# Fitting an antibody to the helical face of NapD

A binder for this site on the chaperone NapD, from a Gammaproteobacteria bacterium, had to meet two chemical demands at once. Isoleucine, methionine and proline offered nonpolar surface to cover, while the asparagine, lysines and acidic residues around them needed either polar partners or continued access to water. The binder was an antibody Fv, made of heavy chain (HC) and light chain (LC) variable domains. All the structures described here, and the effects of every sequence change, were computed rather than measured.

Target sequence: MNISGVLVKAYPEKIVNIEKILATMNGVEVHGNNKDGRIVITVEQASAGRVSDTLVEIQDVPGVLSAAMIYHQFED

Starting Fv: VH: EVQLVESGGGLVQPGKSLKLSCEASGFTFSLFEMHWVRQAPGRGLESVAYINPEGSTIKYADAVKGRFTVSRDNAKNLLFLQMNILKSEDTAMYYCARLDVGTDYWGQGTMVTVSS VL: DIQMTQSPSSLPASLGDRVTINCQASQDIGRALNWYQQKPGKAPKLLIYYAKLLADGVPSRFSGSGSGRDSSFTISSLESEDIGSYYCQQVKDKLFTFGPGTKLEIK

Modelled complex:
Amino acid sequence: MNISGVLVKAYPEKIVNIEKILATMNGVEVHGNNKDGRIVITVEQASAGRVSDTLVEIQDVPGVLSAAMIYHQFED
Amino acid sequence: EVQLVESGGGLVQPGKSLKLSCEASGFTFSLFEMHWVRQAPGRGLESVAYINPEGSTIKYADAVKGRFTVSRDNAKNLLFLQMNILKSEDTAMYYCARLDVGTDYWGQGTMVTVSS
Amino acid sequence: DIQMTQSPSSLPASLGDRVTINCQASQDIGRALNWYQQKPGKAPKLLIYYAKLLADGVPSRFSGSGSGRDSSFTISSLESEDIGSYYCQQVKDKLFTFGPGTKLEIK
């Protein structure tokens, strides 16, 4: 199992609905936001390649300015 | 409360010009991208123009490129649509819209009729 | 521009019917697809965003699905207040574009 912490940036007014979009994605869990447009999520997938694919999908979400991995962790 | 109020519609002859305005209130206008959307009588919705918050990225529908110009005055909370060389097929209700992720705001529309 | 089509263009239905409207994009848009309702004489109103999420205040009888190029919109049990026109809209690329609409009528 591969787990990555991801920081998603968006305009503050869009955060609530972007969190709802992110919550629909397989392996994605929303952990919180700050009111300046930062959303902290985890991406948990079976492989690092699938984590990478999920990050690409997140970057394509309407209203997302950026999505960057802040840590990566794996467990056998 | 977010409000968008269009004005400047009316009856004009083909080949003439008209400038539409949209006054925004209830939100920080300069932070939001804006859209013009039109609807001919009895017809569907058609996006006309897009402008980003700074006014530096602008997109037009093919049908209006070279004839219409979108602009904004962020100090006055105004969105504009300058319509030149009007054609009968430009006859429509014109809406000012803020189209967010999962949330939409529309004005009441202003009617433009292009007829001899 | 990404072009959108819809089917059917007109849909007569009875109260309580399950109603489905389909939308196709000219290229892959993922789930960047919205659905709008427009009642006569009114501005459009967003119902569904990101293919399947309900906008605030939208009843649960409305739903959406699909990804890529094909999407659908469903009313599980038609009510009289649901009469109007329905439009899909791609939101992958600016300028956003709408489908031609489906006029929903009581027969």

Residues are numbered sequentially along each chain, without an antibody numbering scheme. Those marked HC or LC belong to the binder, and unmarked ones to NapD. Each variant was built on the best design so far, the incumbent, and compared with it.

## The loops facing Glu13 and Asp60

The first mutation was HC Leu31Arg, in CDR-H1, where the leucine only grazed Glu13. The variant came out ahead in the prediction and became the incumbent. The arginine formed a salt bridge with Glu13 and lay against Tyr11. A long, positively charged side chain probably suited this acidic neighbor better than a shorter hydrocarbon one.

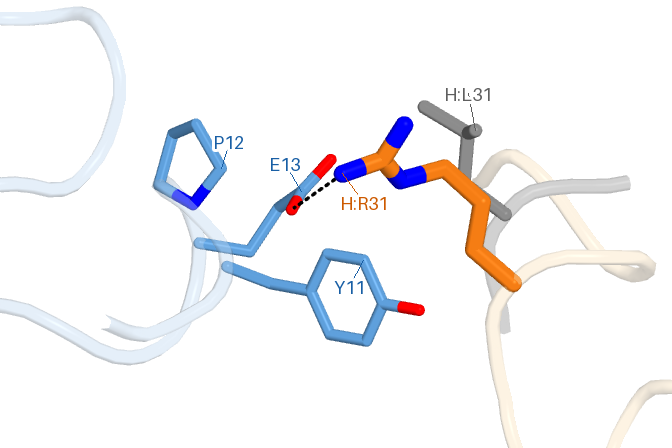
HC Leu31Arg is shown near Tyr11, Pro12 and Glu13, with the old side chain in gray, the new one in orange and target residues in blue. Here and below, any dashes link polar atoms that lie close in one sampled model; the discussion ignores those that don't recur across predictions.

LC Ala32His replaced a CDR-L1 alanine that had no consistent contact with NapD. The predicted effect was positive, and the mutation was carried forward. The histidine hydrogen-bonded to Asp60 and rested against both Asp60 and Pro62, although LC Tyr50 lost its own contact with that proline. An imidazole ring offers a hydrogen-bond donor and a flat face, which plausibly let it serve an aspartate and a proline together.

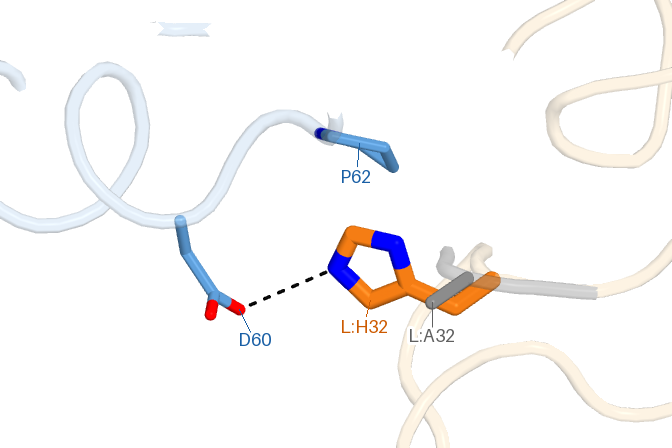
LC Ala32His is shown with Asp60 and Pro62.

In CDR-L3, LC Lys92Arg altered a lysine that formed a salt bridge with Asp60. The exchange was predicted to be tolerated, with no clear gain, so the incumbent stayed. Arginine made the same salt bridge, and elsewhere HC Val101 picked up a contact with Lys14. Either positive side chain apparently served about equally well.

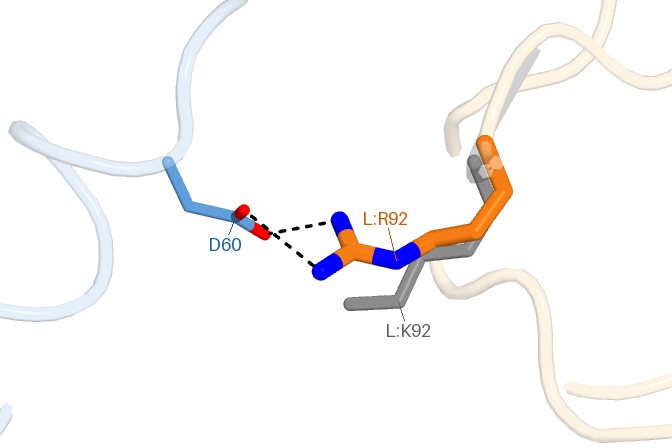
LC Lys92Arg is shown beside Asp60.

## Along the helix from Asn17 to Thr24

LC Tyr49Trp enlarged a framework residue just before CDR-L2. The tyrosine had hydrogen-bonded to Asn17 and leaned on Asn17 and Ile21. This variant came out behind in the prediction and was dropped. Tryptophan still covered both residues and also reached Lys20, but the hydrogen bond disappeared, as did the packing of LC His32 on Asp60 and of LC Leu53 on Thr24. The extra bulk probably could not make up for the missing hydroxyl, and may have disturbed the fit nearby.

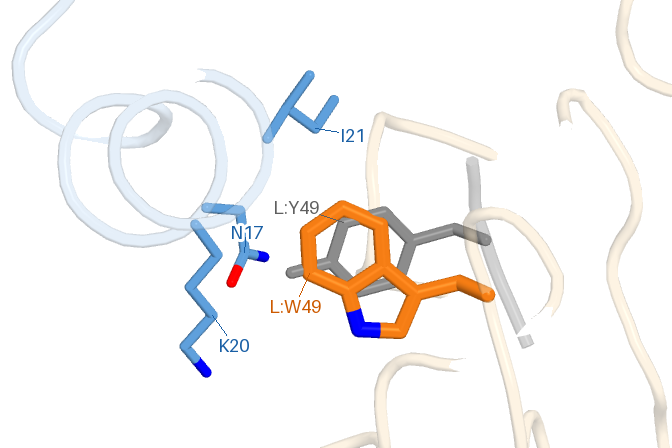
LC Tyr49Trp is shown with Asn17, Lys20 and Ile21.

The next variant combined LC Leu53Val and LC Asp93Gly. The CDR-L2 leucine had lain across Lys20, Ile21 and Thr24, whereas the CDR-L3 aspartate had no stable target contact. Together they were predicted to be advantageous, and both entered the incumbent. Valine retained Lys20 and Ile21 but gave up Thr24, and the glycine remained out of contact.

Elsewhere, LC Tyr50 gained Met25 and regained Pro62, and HC Val101 met Lys14, while HC Arg31 left Tyr11 and HC Phe32 left Lys14. The smaller valine may have let the helix settle differently, or losing the aspartate may have eased repulsion near Asp60. Neither mutation was tested alone, so the credit could not be divided.

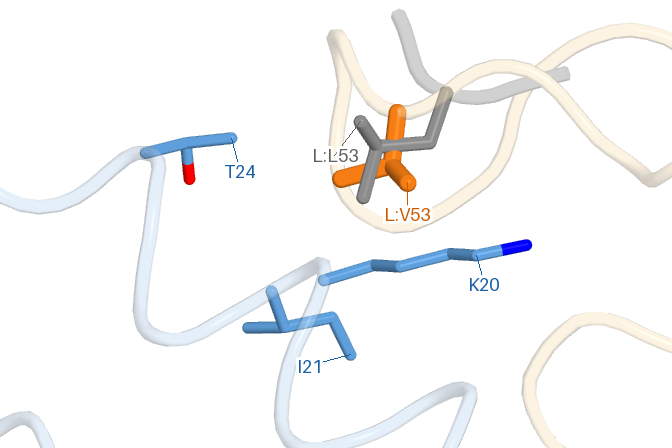
LC Leu53Val is shown with Lys20, Ile21 and Thr24.

HC Thr103Asp put a negative charge in CDR-H3, where the threonine hydrogen-bonded to Asn17. The prediction placed it about level with the incumbent, and it was not adopted. Aspartate also bonded to Asn17. An asparagine amide can donate a hydrogen bond to either a hydroxyl or a carboxylate, which may explain the indifference.

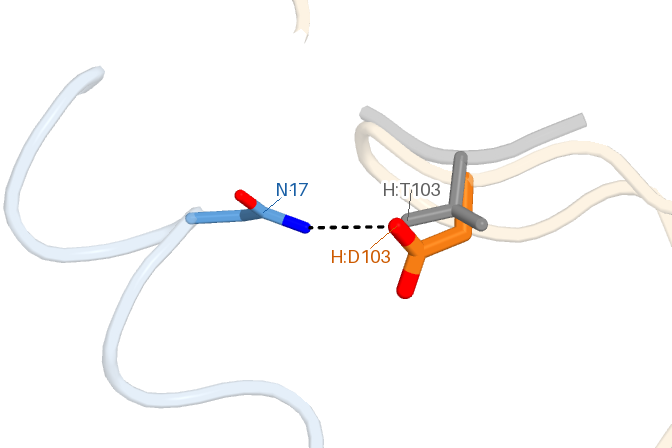
HC Thr103Asp is shown beside Asn17.

LC Tyr49Ala and LC Lys52Ser shortened two side chains at once: the tyrosine that engaged Asn17 and Ile21, and a CDR-L2 lysine that rested on Thr24. The pair was predicted to be severely damaging and was discarded. Alanine made no lasting contact, and serine only brushed Thr24. HC Val101 traded Lys14 for Ile21, and HC Phe32 returned to Lys14. Losing the tyrosine's ring and hydroxyl was a likely cause, though the lysine's share could not be separated.

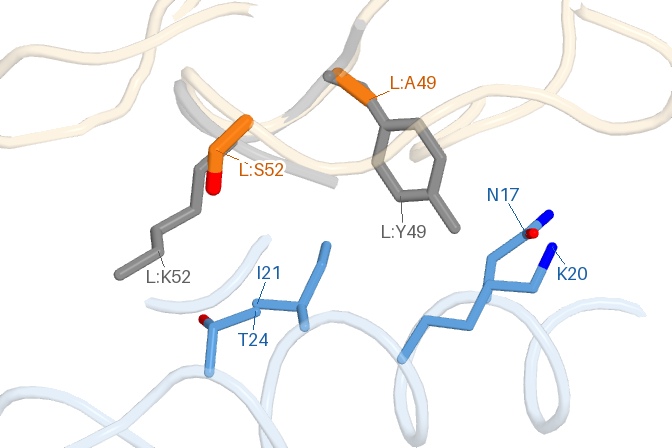
LC Tyr49Ala and LC Lys52Ser are shown with Asn17, Lys20, Ile21 and Thr24.

HC Val101Leu lengthened a CDR-H3 residue whose side chain touched Lys14 and Pro62 and whose backbone hydrogen-bonded to Asn17. The predicted effect was negative, so valine stayed. Leucine preserved the backbone bond and the Pro62 contact, but lay against Asn17 and Ile21 in place of Lys14. HC Thr103 lost its bond to Asn17, and LC Tyr50 lost Met25. The longer side chain seemed to crowd a space that its neighbors were already using.

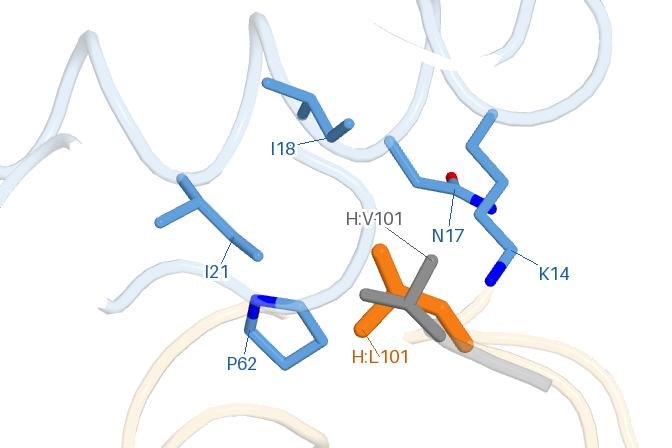
HC Val101Leu is shown with Lys14, Asn17, Ile18, Ile21 and Pro62.

HC Thr103Asp then returned, paired with HC Phe32Tyr. The threonine had its hydrogen bond to Asn17, while the CDR-H1 phenylalanine by then had no regular target contact. The combination was predicted to be neutral and was not kept. The tyrosine only skimmed Glu13 and the aspartate only skimmed Asn17, but HC Asp100 gained packing and a salt bridge with Lys14. That new ion pair may have offset the lost hydrogen bond.

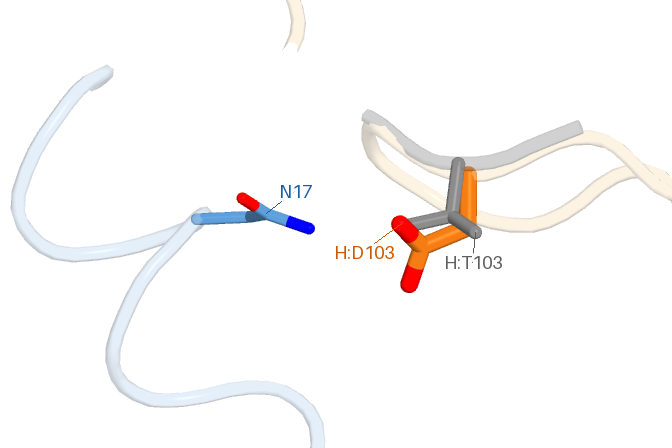
HC Thr103Asp is shown with Asn17.

## CDR-L2 and the patch formed by Ile21, Met25 and Pro62

LC Tyr50Lys exchanged an aromatic ring for a flexible, charged chain. In the incumbent, this tyrosine covered Ile21, Met25 and Pro62. The variant came out far behind in the prediction and was rejected. It could not be placed on NapD with confidence, so no new contacts could be read. Lysine probably made a poor cover for these nonpolar residues, since it lacks a broad face and its charge is costly to remove from water.

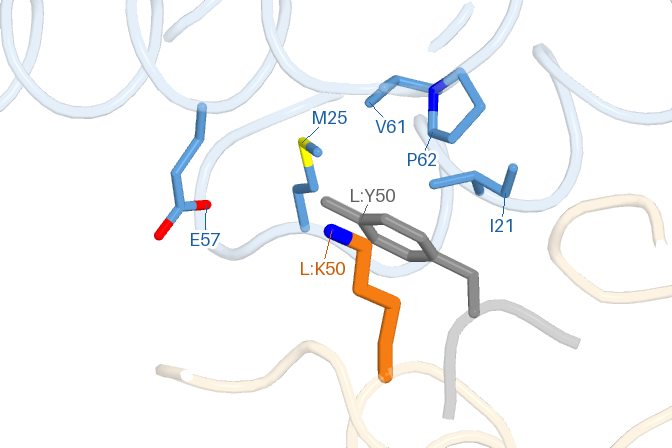
LC Tyr50Lys is shown with Ile21, Met25, Glu57, Val61 and Pro62.

LC Tyr49Phe and LC Tyr50Arg changed the adjacent tyrosines together, the first bonded to Asn17 and touching Ile21, the second spread over the nonpolar patch. The predicted effect was strongly negative, and the incumbent stood. The modelled complex was again too uncertain to interpret. The arginine could have been enough, given the result with lysine, but the cost of removing the LC Tyr49 hydroxyl alone remained unknown.

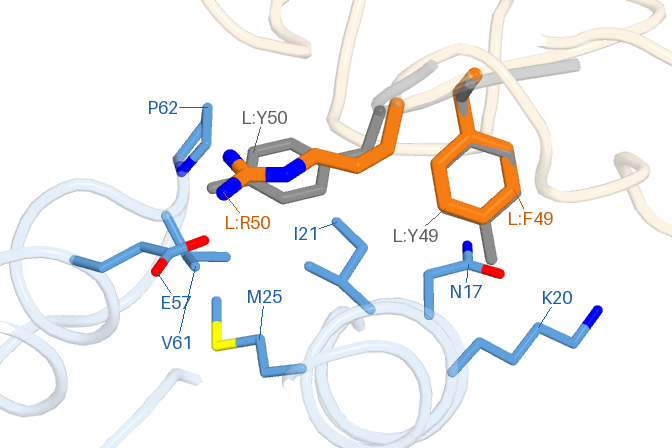
LC Tyr49Phe and LC Tyr50Arg are shown with target residues including Asn17, Ile21, Met25 and Pro62.

## CDR-L3 and CDR-H1

LC Lys92Arg was tried again, this time in an incumbent whose lysine made only glancing contact with Asp60. The two designs came out roughly even in the prediction, and lysine was retained. Arginine restored the salt bridge, yet brought no clear benefit. Exposed ion pairs often add little because water already solvates both charges well, which may have been the case here.

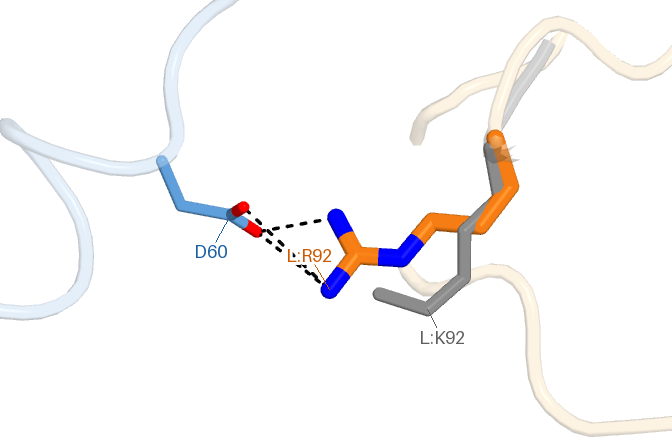
LC Lys92Arg is shown next to Asp60.

LC Val91Thr swapped a methyl group for a hydroxyl in CDR-L3. This valine had touched Pro62 in the starting design but no longer did so consistently. The mutation was predicted to be tolerated, without displacing the incumbent. Threonine also stayed clear of NapD, and its similar shape presumably left the loop undisturbed.

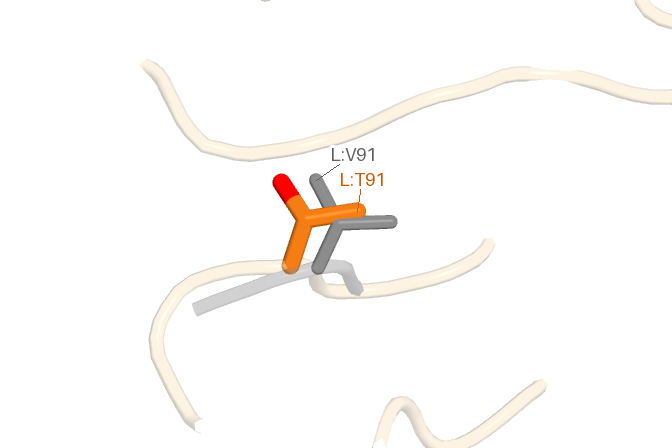
LC Val91Thr is shown, with no target residue near enough to be drawn.

HC Glu33Asp shortened an acidic CDR-H1 side chain that had no persistent target contact. The predicted effect was negligible, and glutamate stayed. Aspartate found no partner either, as might be expected when the same charge is kept at a position outside the contact surface.

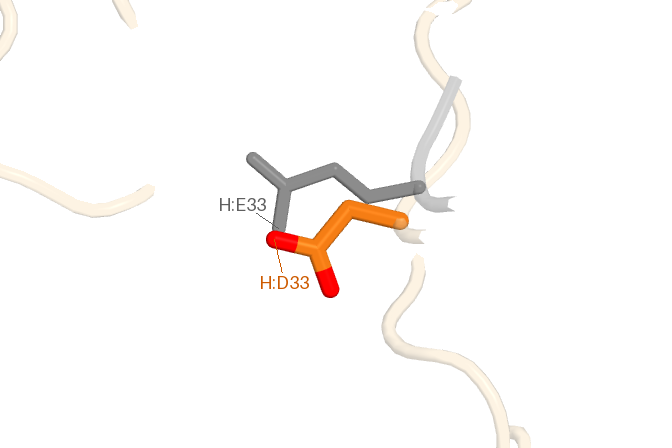
HC Glu33Asp is shown, with no part of the target close enough to appear.

## Both chains around Asn17 and Ile21

HC Thr103Arg was combined with LC Tyr49Gly. Both original side chains had hydrogen-bonded to Asn17, and the tyrosine also lay on Ile21. This variant was predicted to be highly damaging and was set aside. No reliable binding arrangement emerged. Glycine removed the whole tyrosine side chain, while arginine brought bulk and positive charge toward a helix bearing lysines; either or both could have been responsible.

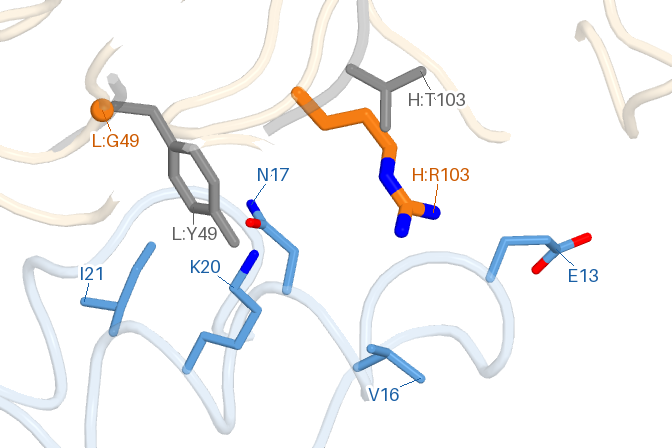
HC Thr103Arg and LC Tyr49Gly are shown with Glu13, Val16, Asn17, Lys20 and Ile21.

HC Thr103Leu and LC Tyr50Ile placed aliphatic side chains where the threonine had bonded to Asn17 and the tyrosine had covered Ile21, Met25 and Pro62. The pair fell far behind in the prediction and was not carried forward. Its position on the target was uncertain. Leucine cannot hydrogen-bond through its side chain, and isoleucine may have been too short to span the patch, but the two effects were not isolated.

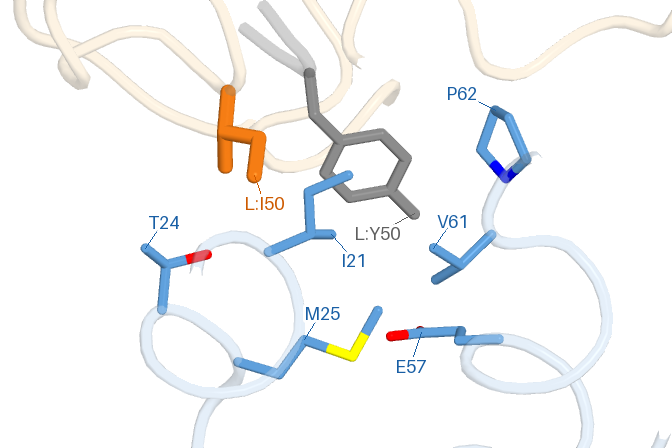
LC Tyr50Ile is shown with Ile21, Thr24, Met25, Glu57, Val61 and Pro62.

## The interface as a whole

The best design carried HC Leu31Arg, LC Ala32His, LC Leu53Val and LC Asp93Gly. It came out far ahead of the starting Fv in the prediction, with a confidently modelled interface.

Final Fv: VH: EVQLVESGGGLVQPGKSLKLSCEASGFTFSRFEMHWVRQAPGRGLESVAYINPEGSTIKYADAVKGRFTVSRDNAKNLLFLQMNILKSEDTAMYYCARLDVGTDYWGQGTMVTVSS VL: DIQMTQSPSSLPASLGDRVTINCQASQDIGRHLNWYQQKPGKAPKLLIYYAKVLADGVPSRFSGSGSGRDSSFTISSLESEDIGSYYCQQVKGKLFTFGPGTKLEIK

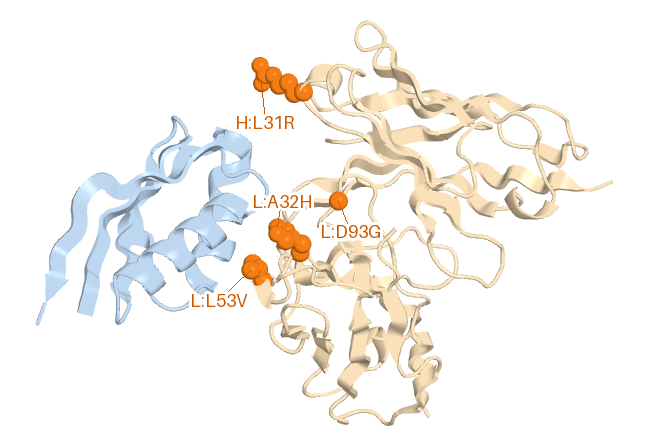
The final complex is shown with NapD in pale blue, the Fv in pale orange and the side chains that differ from the start as orange spheres.

The predictions favored an interface built around Asn17 and the nonpolar patch of Ile21, Met25 and Pro62. Tyrosine was preferred at LC 49, where it supplied both a ring and a hydrogen bond, and at LC 50, where it spanned the patch. Asn17 also drew on the backbone of HC Val101, whose compact side chain was preferred to leucine, and on a small polar residue at HC 103, either threonine or aspartate.

Around that center, they favored histidine at LC 32 for Asp60 and Pro62. LC Val53, which arrived together with LC Gly93, covered Lys20 and Ile21, while LC Lys52 touched Thr24 and LC Asp56 paired with Lys20. Arginine was favored at HC 31, although its salt bridge to Glu13 was not among the final model's steady contacts. Conservative swaps at LC 91, LC 92 and HC 33 offered little.

The changes to avoid, on these predictions, were added bulk at LC 49 or HC 101 and a positive charge at LC 50. Every variant that gave up either tyrosine, alone or alongside another mutation, was predicted to bind worse.